# Nanobody substitutions at a helix end of a ParB/Sulfiredoxin domain protein

A leucine at the end of a helix, just before the chain turns through a glycine, marked this site on the ParB/Sulfiredoxin domain-containing protein of Longispora fulva. Other nonpolar side chains lay nearby, bordered by glutamates and an arginine. The binder was a 116-residue nanobody (VHH). Every structure and every effect on binding described here came from computation, and none was measured.

Target sequence: MMSEVFMLGPFLYPIAAALRVIEESEREPQPVSVYRAAVNAGILTLAGAWVEPPPGNVDRERAMEVDLTKPIIVMQLDRATMVIADGRHRLVKACVLGVRELPGYLLTAEEAESIKCLIAVEEG

Starting nanobody sequence: QVQLQESGGGLVQAGGSLRLSCVASGRTFSDDAVVWFRQAPGKERKFVAAIHGEDTEYAESVKGRFTISRDNAKNTVHLQMNSLKPEDTAVYYCHSFNRKTFKTYWGKGTQVTVSS

Predicted complex (target, then binder):
């Protein structure tokens, strides 16, 4: 939890901040399509084939150790862009096991913007 | 109660073959994902192979040598292990995973020992 971040370009999104938004709103997790989420995370192609090499540090063998009941975190960054902020290993395990849906929290674009940080860049 | 029973383990020379079976009693697991894991002495349990429906997945270290298959009529999943190496020595566990409820079951394991 501490020090966990999702990074995109010059921005980072602290997972602890996302969890506070979720907790304060008292929202319940919603079903998230594994196929759609896995494609959005770069885990699967549109055809459903595994992307090789796997994105980030996700290893299919290590993913088998995670708990699928723990909701993933999805952020809608704008109308066209949805990202998986947390839960890539859960998505990999779900793909391996043929699970079609996972519990997930969806942050709106406004909520994602509220937690977004600029990675500090020293430019004069 | 639900029970998974592995069988087919044993001692085999390197290069040899074994066929493991996992039979469920107490429920039909034809719609479950079934996974083989293995655990070598002093090591963490590691993924070997999975089957759900007709789709299969394999750990890289066993691709081309191991084949997972399912016989739904007998409520059984098999792991055919060919070209065995000493590194394959482990206790092999059958694990079933209900894809709707996320409820899981584990077998007690079967020992595979590959001598050089």
């Amino acid at each position: 939890m501490m020090s966990e971040v999702f990074m995109l370009g010059p921005f980072l999104y602290p997972i602890a901040a996302a969890l506070r938004v979720i907790e304060e709103s008292e929202r319940e997790p919603q079903p998230v399509s594994v196929y759609r989420a896995a494609v959005n995370a770069g885990i699967l192609t549109l055809a459903g084939a595994w992307v090789e090499p796997p994105p980030g540090n996700v290893d299919r063998e290590r993913a088998m150790e995670v708990d699928l009941t723990k909701p993933i975190i999805v952020m809608q960054l704008d109308r066209a862009t949805m990202v998986i902020a947390d839960g890539r290993h859960r998505l990999v395990k779900a793909c391996v096991l043929g699970v079609r849906e996972l519990p997930g929290y969806l942050l709106t674009a406004e909520e994602a913007e509220s937690i977004k940080c600029l990675i500090a860049v020293e430019e004069g | 109660q639900v029970q998974l029973q592995e069988s087919g383990g044993g001692l085999v020379q390197a290069g040899g073959s074994l066929r493991l079976s996992c039979v469920a009693s107490g429920r039909t697991f034809s719609d479950d994902a079934v996974v083989w894991f293995r655990q070598a002495p002093g090591k963490e349990r590691k993924f070997v192979a999975a089957i759900h429906g007709e789709d299969t997945e394999y750990a890289e270290s066993v691709k081309g040598r191991f084949t997972i298959s399912r016989d739904n009529a007998k409520n059984t999943v098999h792991l055919q292990m060919n070209s065995l190496k000493p590194e394959d020595t482990a206790v092999y566990y059958c694990h079933s995973f209900n894809r709707k409820t996320f409820k899981t079951y584990w077998g007690k394991g079967t020992q595979v020992t590959v001598s050089s």

Residues were numbered sequentially along each chain, without an antibody numbering scheme. In each round, a script made one or two substitutions in the nanobody, and the variant was compared with the current lead, initially the starting design.

## The nonpolar patch and its CDR2 border

Round 1 introduced p.Phe97Gly in CDR3, where the phenylalanine had rested against target Leu68, Leu97 and Val99. Predicted affinity fell sharply. No reliable binding pose emerged, probably because glycine left nothing to cover these three aliphatic side chains.

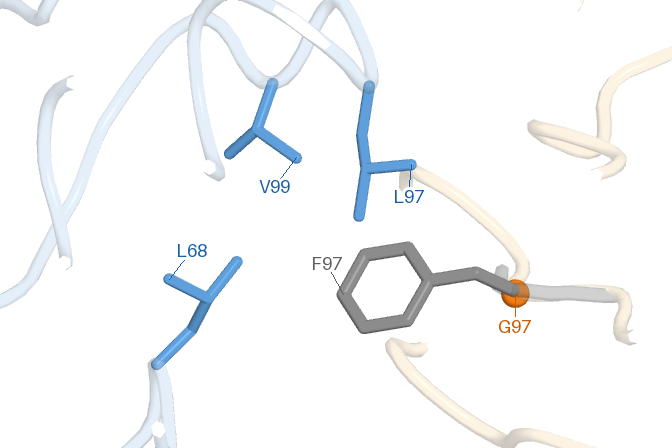
The p.Phe97Gly variant laid onto the earlier pose beside target Leu68, Leu97 and Val99, with the old side chain gray, the new one orange and target residues blue. Throughout, dashed lines are the polar contacts of just the one model drawn; a bond that most other predictions lack is treated as absent in the text.

Round 2 combined p.Val35Ala + p.Phe97Asp, replacing the CDR1 valine that touched target Met64 and the same CDR3 ring. Predicted binding was essentially unchanged, and the starting design remained the current lead. The nanobody, however, sat differently: its Ala35 met target Ala47, while its Asp97 lay against target Ala49 and Trp50 and hydrogen-bonded to the tryptophan's backbone and side chain. The aspartate had found polar partners elsewhere, so the result did not show that the leucine patch accepted a charge.

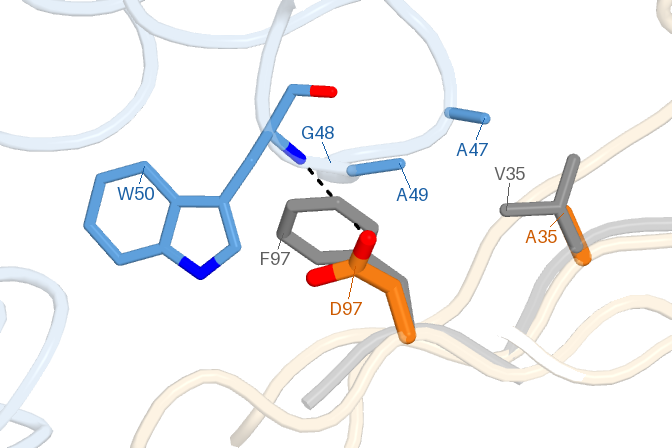
The p.Val35Ala + p.Phe97Asp site near target Ala47, Ala49 and Trp50, with the earlier binder laid onto the variant's pose.

In round 3, p.His52Lys replaced a CDR2 histidine that lay against target Leu97 and Gly98. The variant ranked far lower. It could not be placed with confidence, suggesting that a flexible, charged chain was a poor substitute for a compact ring at the helix end.

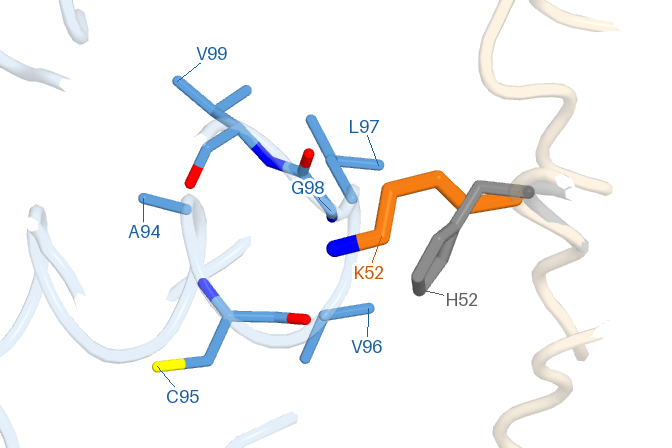
The p.His52Lys variant laid onto the earlier pose near target Val96, Leu97 and Gly98.

Round 4 tested p.Glu57Tyr, also in CDR2. The glutamate had hydrogen-bonded to target Trp50 and touched both that residue and Val96. Predicted affinity rose, and the variant became the current lead. The tyrosine kept both packing partners without the hydrogen bond, while binder Val35 lost its contact with target Met64. An aromatic ring probably suited the tryptophan and valine better than a carboxylate, which is costly to remove from water.

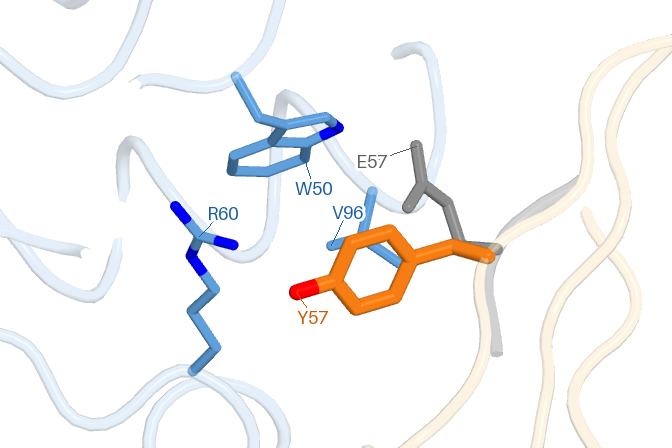
The p.Glu57Tyr substitution with target Trp50, Arg60 and Val96.

Round 5 applied p.His52Asn to the histidine, which still met target Leu97 and Gly98. Predicted binding was greatly reduced. No dependable pose was found. Asparagine can mimic some hydrogen bonds of histidine, so the ring's flat packing surface may have been what was missing.

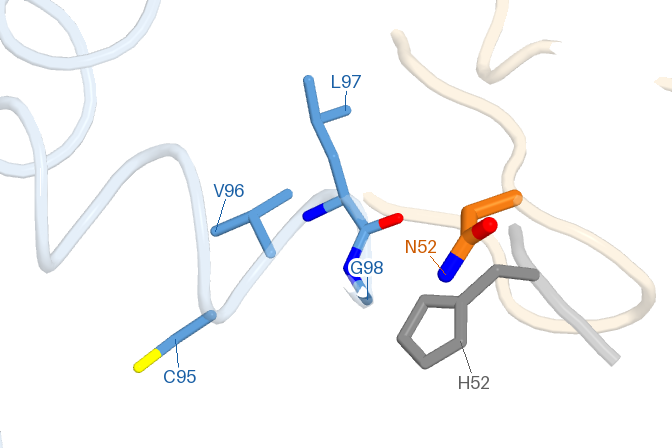
The p.His52Asn substitution beside target Val96, Leu97 and Gly98.

## Loops around the target's glycine turn

Round 6 paired p.Ala50Val + p.Phe102Tyr. The CDR2 alanine had only grazed target Val96, whereas the CDR3 phenylalanine had packed against target Leu68, Val99 and Leu102. Predicted affinity was much lower. The complex had no well-defined arrangement. A branched side chain may have crowded the helix, or a hydroxyl may have been unwelcome among nonpolar residues, but the two effects could not be separated.

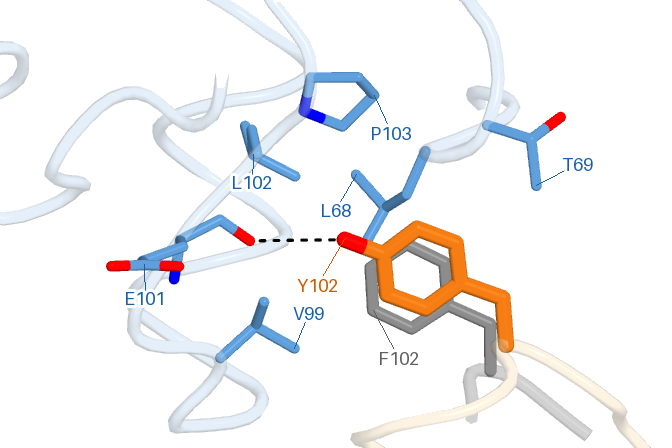
The p.Phe102Tyr substitution with target Leu68, Val99, Leu102 and their neighbors.

In round 7, p.Arg99Met replaced a CDR3 arginine lying along target Leu97, Gly98 and Val99. Predicted affinity dropped steeply. No credible pose remained. Methionine preserved much of the length but could not offer the hydrogen bond that arginine had made to the target Gly98 backbone in the starting design, so an entirely nonpolar chain may have suited the turn poorly.

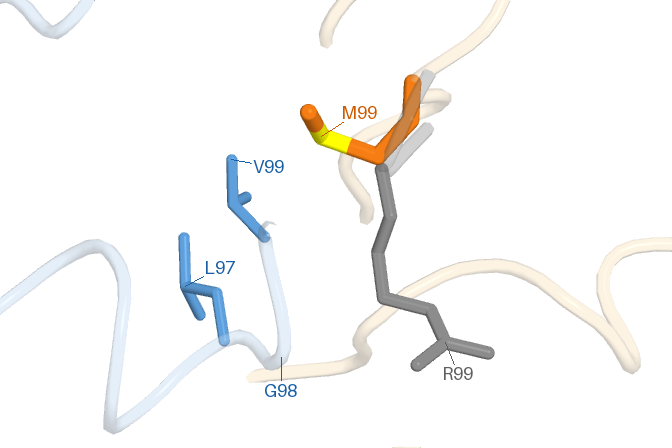
The p.Arg99Met variant laid onto the earlier pose beside target Leu97, Gly98 and Val99.

Round 8 placed p.His52Trp at the CDR2 contact with target Leu97 and Gly98. This variant ranked far below the current lead. Its placement was uncertain, and the double ring was plausibly too large for a position so close to the target's main chain.

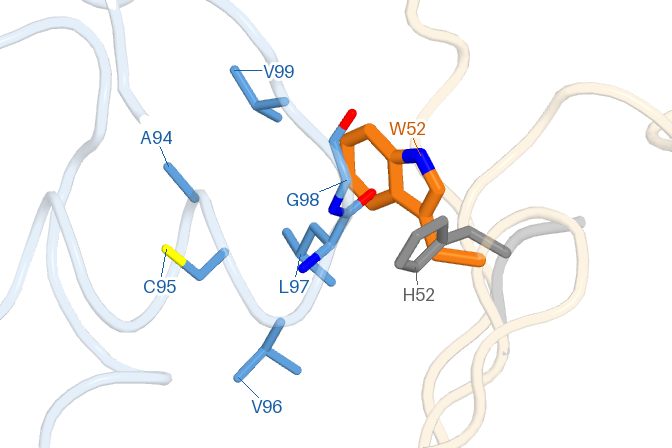
The p.His52Trp variant laid onto the earlier pose near target Val96, Leu97, Gly98 and Val99.

Round 9 made p.Asp55Asn at a CDR2 position with no persistent target contact. Predicted binding was improved, and the substitution was carried forward alongside p.Glu57Tyr. The asparagine made no lasting contact either, although binder Phe102 now reached target Pro103. Removing a negative charge may have helped indirectly, but the local contacts did not explain the gain.

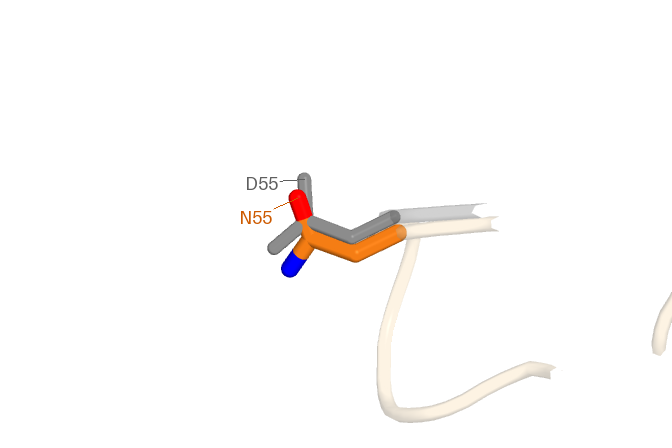
The p.Asp55Asn substitution, with no target residue close enough to be drawn.

## CDR1 and neighboring loop positions

Round 10 examined p.Ala33Thr in CDR1, where the alanine's methyl group touched target Leu97. Predicted affinity fell by a wide margin. The variant lacked a trustworthy pose, perhaps because a branched, partly polar side chain did not fit so near the leucine.

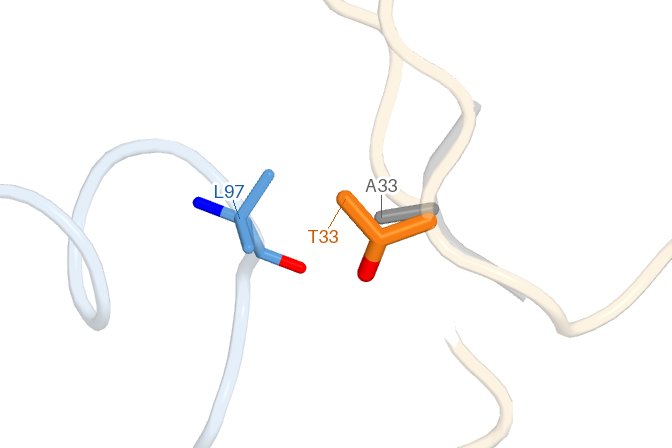
The p.Ala33Thr variant laid onto the earlier pose next to target Leu97.

Round 11 brought together p.Asn98Asp + p.Thr104Ser at two CDR3 positions that had no regular contact with the target. The pair ranked much lower. Neither new residue formed a stable contact, leaving the loss unexplained. A change in loop shape was possible, but could not be assigned to either substitution.

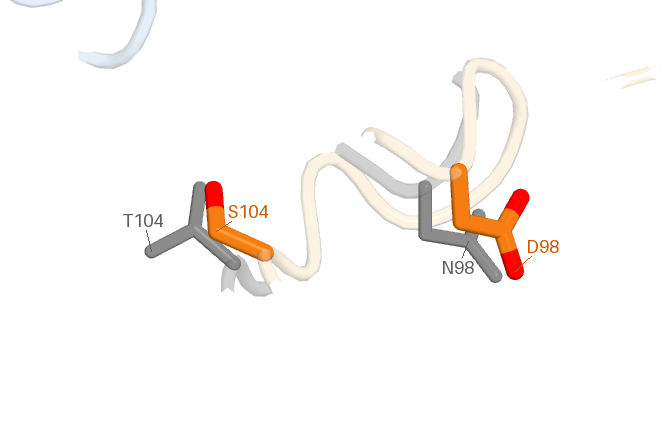
The p.Asn98Asp + p.Thr104Ser substitutions, with no target residue near enough to be drawn.

Round 12 introduced p.Asp32Tyr + p.His52Tyr. The CDR1 aspartate had no consistent partner on the target, and the histidine still bordered target Leu97 and Gly98. Predicted binding was strongly reduced. No pose could be assigned with confidence. Crowding at binder position 52 would have agreed with the tryptophan result, although the second tyrosine could also have contributed.

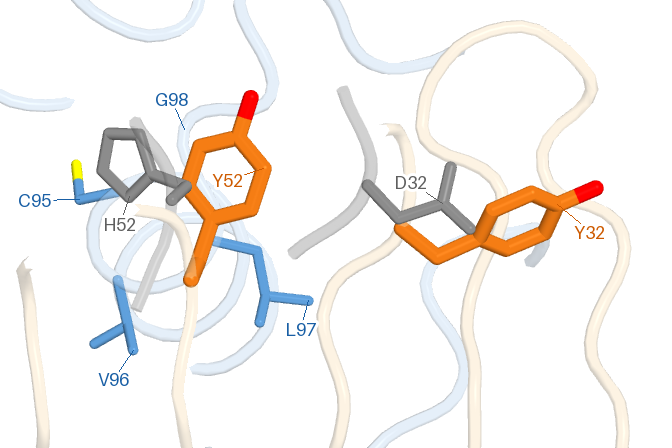
The p.Asp32Tyr + p.His52Tyr variant, with target Cys95, Val96, Leu97 and Gly98.

In round 13, p.Val35Ser altered a CDR1 valine that by then only brushed target Leu97. Predicted affinity was far lower. The binding mode became uncertain, which so light a contact did not readily explain. The valine may have supported neighboring binder side chains in this pose, since alanine had been tolerated only in a double variant that docked differently.

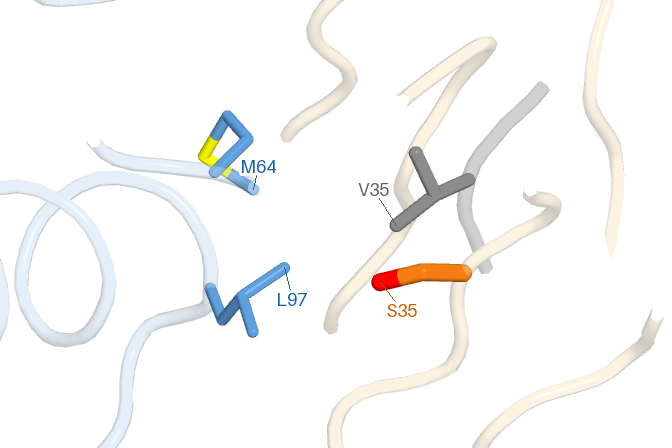
The p.Val35Ser substitution near target Met64 and Leu97.

## CDR3 and the target's loops and strands

Round 14 tested p.Phe102Trp, at a ring that contacted target Leu68, Thr69, Val99, Leu102 and Pro103. Predicted binding was about the same, and the current lead was retained. Tryptophan kept all these partners except Pro103, while binder Arg99 lost its packing against target Val99. The site appeared to have room for a larger aromatic group without rewarding it.

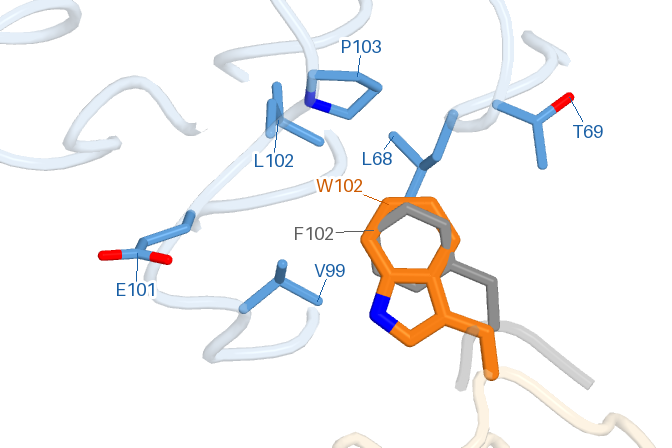
The p.Phe102Trp substitution among target Leu68, Thr69, Val99, Leu102 and Pro103.

Round 15 combined p.Asn98Asp + p.Arg99Thr. The asparagine had no enduring target contact, while the arginine packed against target Gly98 and Val99 and hydrogen-bonded to the Gly98 backbone. Predicted affinity was higher, and both substitutions entered the current lead. Binder Asp98 remained without a steady partner, binder Thr99 touched only target Val99, and the pose shifted.

In the shifted pose, binder Phe37 met target Glu65, binder Phe47 formed a backbone hydrogen bond to that glutamate, and binder His52 hydrogen-bonded to the target Leu97 backbone. Binder Ala33 and His52 lost their packing on target Leu97 and Gly98, respectively, and the salt bridge from binder Glu44 to target Arg62 disappeared. A short, partly polar threonine may have allowed a reseating that methionine did not. The aspartate could also have contributed, however, as neither substitution was tested alone.

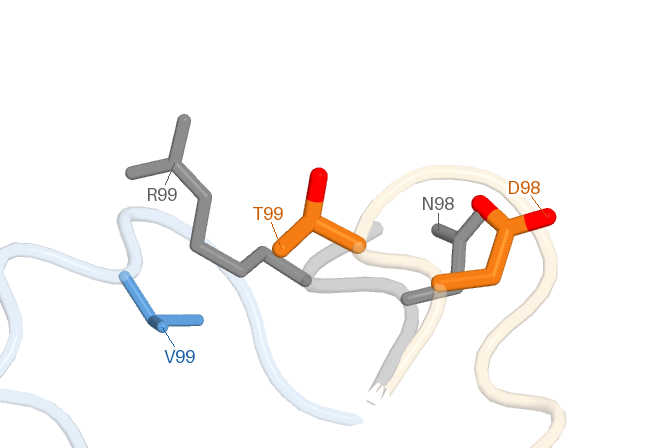
The p.Asn98Asp + p.Arg99Thr site beside target Val99, with the earlier binder laid onto the variant's pose.

Round 16 applied p.Phe97Ala to a ring that now rested on target Leu68, Thr69 and Leu102. Predicted affinity fell markedly. As with glycine, no convincing pose was obtained, presumably because a methyl group could not fill the space left by the ring.

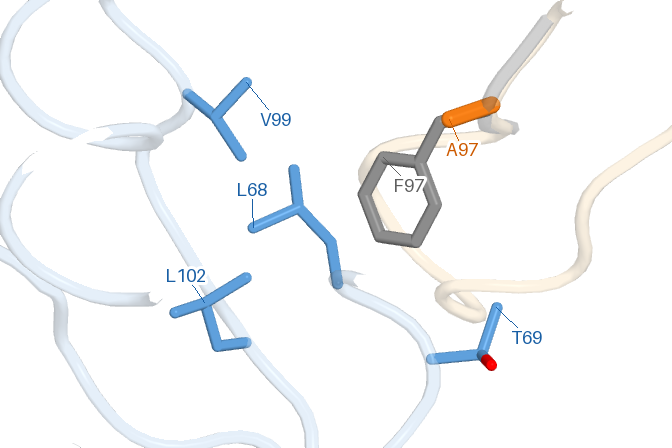
The p.Phe97Ala variant laid onto the earlier pose near target Leu68, Thr69, Val99 and Leu102.

In round 17, p.Phe102Pro replaced the ring that now covered target Pro31, Glu101, Leu102 and Pro103. The variant ranked far lower. It had no reliable placement. Proline probably could not reach across these strand residues, and its constrained backbone may also have distorted CDR3.

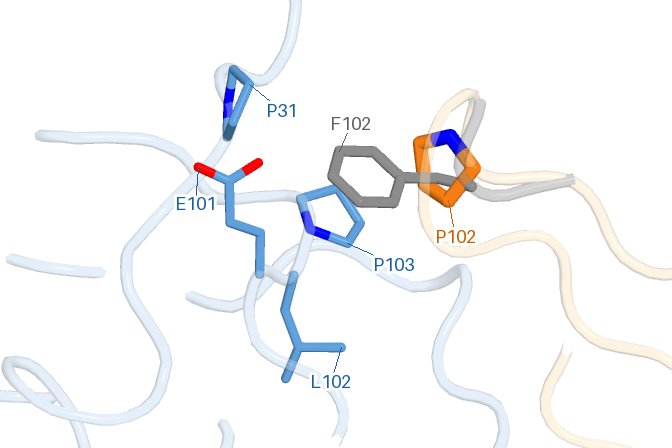
The p.Phe102Pro variant laid onto the earlier pose by target Pro31, Glu101, Leu102 and Pro103.

Round 18 joined p.Ala33Leu + p.Phe97Thr. The alanine had been in marginal contact with target Leu97 and Val99, and the phenylalanine had packed on target Leu68, Thr69 and Leu102. Predicted binding was severely reduced. The pose was unresolved. Either substitution could have been responsible, since enlarging binder Ala33 and shrinking binder Phe97 had each been unfavorable in single variants.

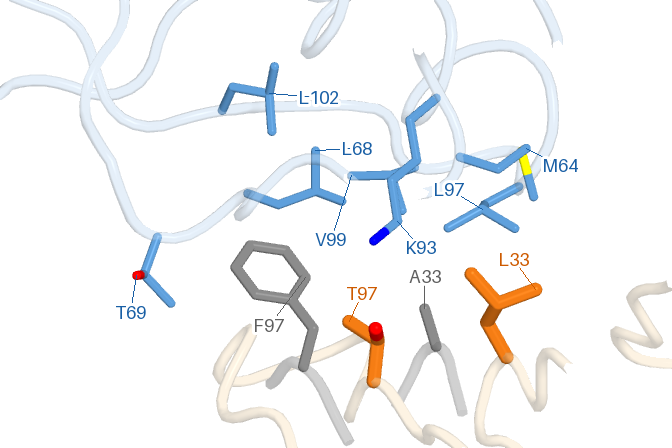
The p.Ala33Leu + p.Phe97Thr substitutions with target Leu68, Thr69, Leu97, Val99 and Leu102.

## The interface as a whole

The best design was the lead from round 15, carrying p.Asp55Asn + p.Glu57Tyr + p.Asn98Asp + p.Arg99Thr. It ranked far higher than the starting nanobody, and its interface was predicted with confidence.

Final nanobody sequence: QVQLQESGGGLVQAGGSLRLSCVASGRTFSDDAVVWFRQAPGKERKFVAAIHGENTYYAESVKGRFTISRDNAKNTVHLQMNSLKPEDTAVYYCHSFDTKTFKTYWGKGTQVTVSS

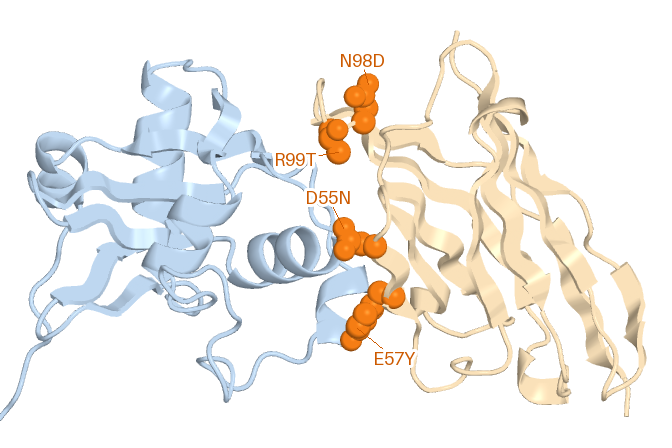
The whole final complex, with the target pale blue, the nanobody pale orange and side chains that differ from the start as orange spheres.

The predictions favored two large aromatic side chains in CDR3. Binder Phe97 covered target Leu68, Thr69 and Leu102, and binder Phe102 covered the strand surface from target Pro31 to Glu101, Leu102 and Pro103. Tryptophan was an acceptable alternative at binder position 102. Between the two rings in sequence, binder Thr99 met target Val99, but was favored only as tested, together with Asp98.

At the helix end, the predictions favored compact side chains able to hydrogen-bond. Binder His52 and Asn55 both packed on target Leu97 and bonded to its backbone in the final model, with binder Ala50 alongside. Tyrosine was preferred to glutamate at binder position 57, where it finally lay against target Arg60, Met64 and Val96. Framework residues Phe37 and Phe47 of the binder together covered target Glu61, Met64 and Glu65, although they were never varied.

For this pose, the predictions argued against any tested replacement of binder His52, small residues at binder position 97, proline at 102, methionine at 99, added bulk at 33 and serine at 35. Overall, they favored aromatic rings over the target's nonpolar surfaces and modest, neutral polar groups at the exposed backbone of its helix end.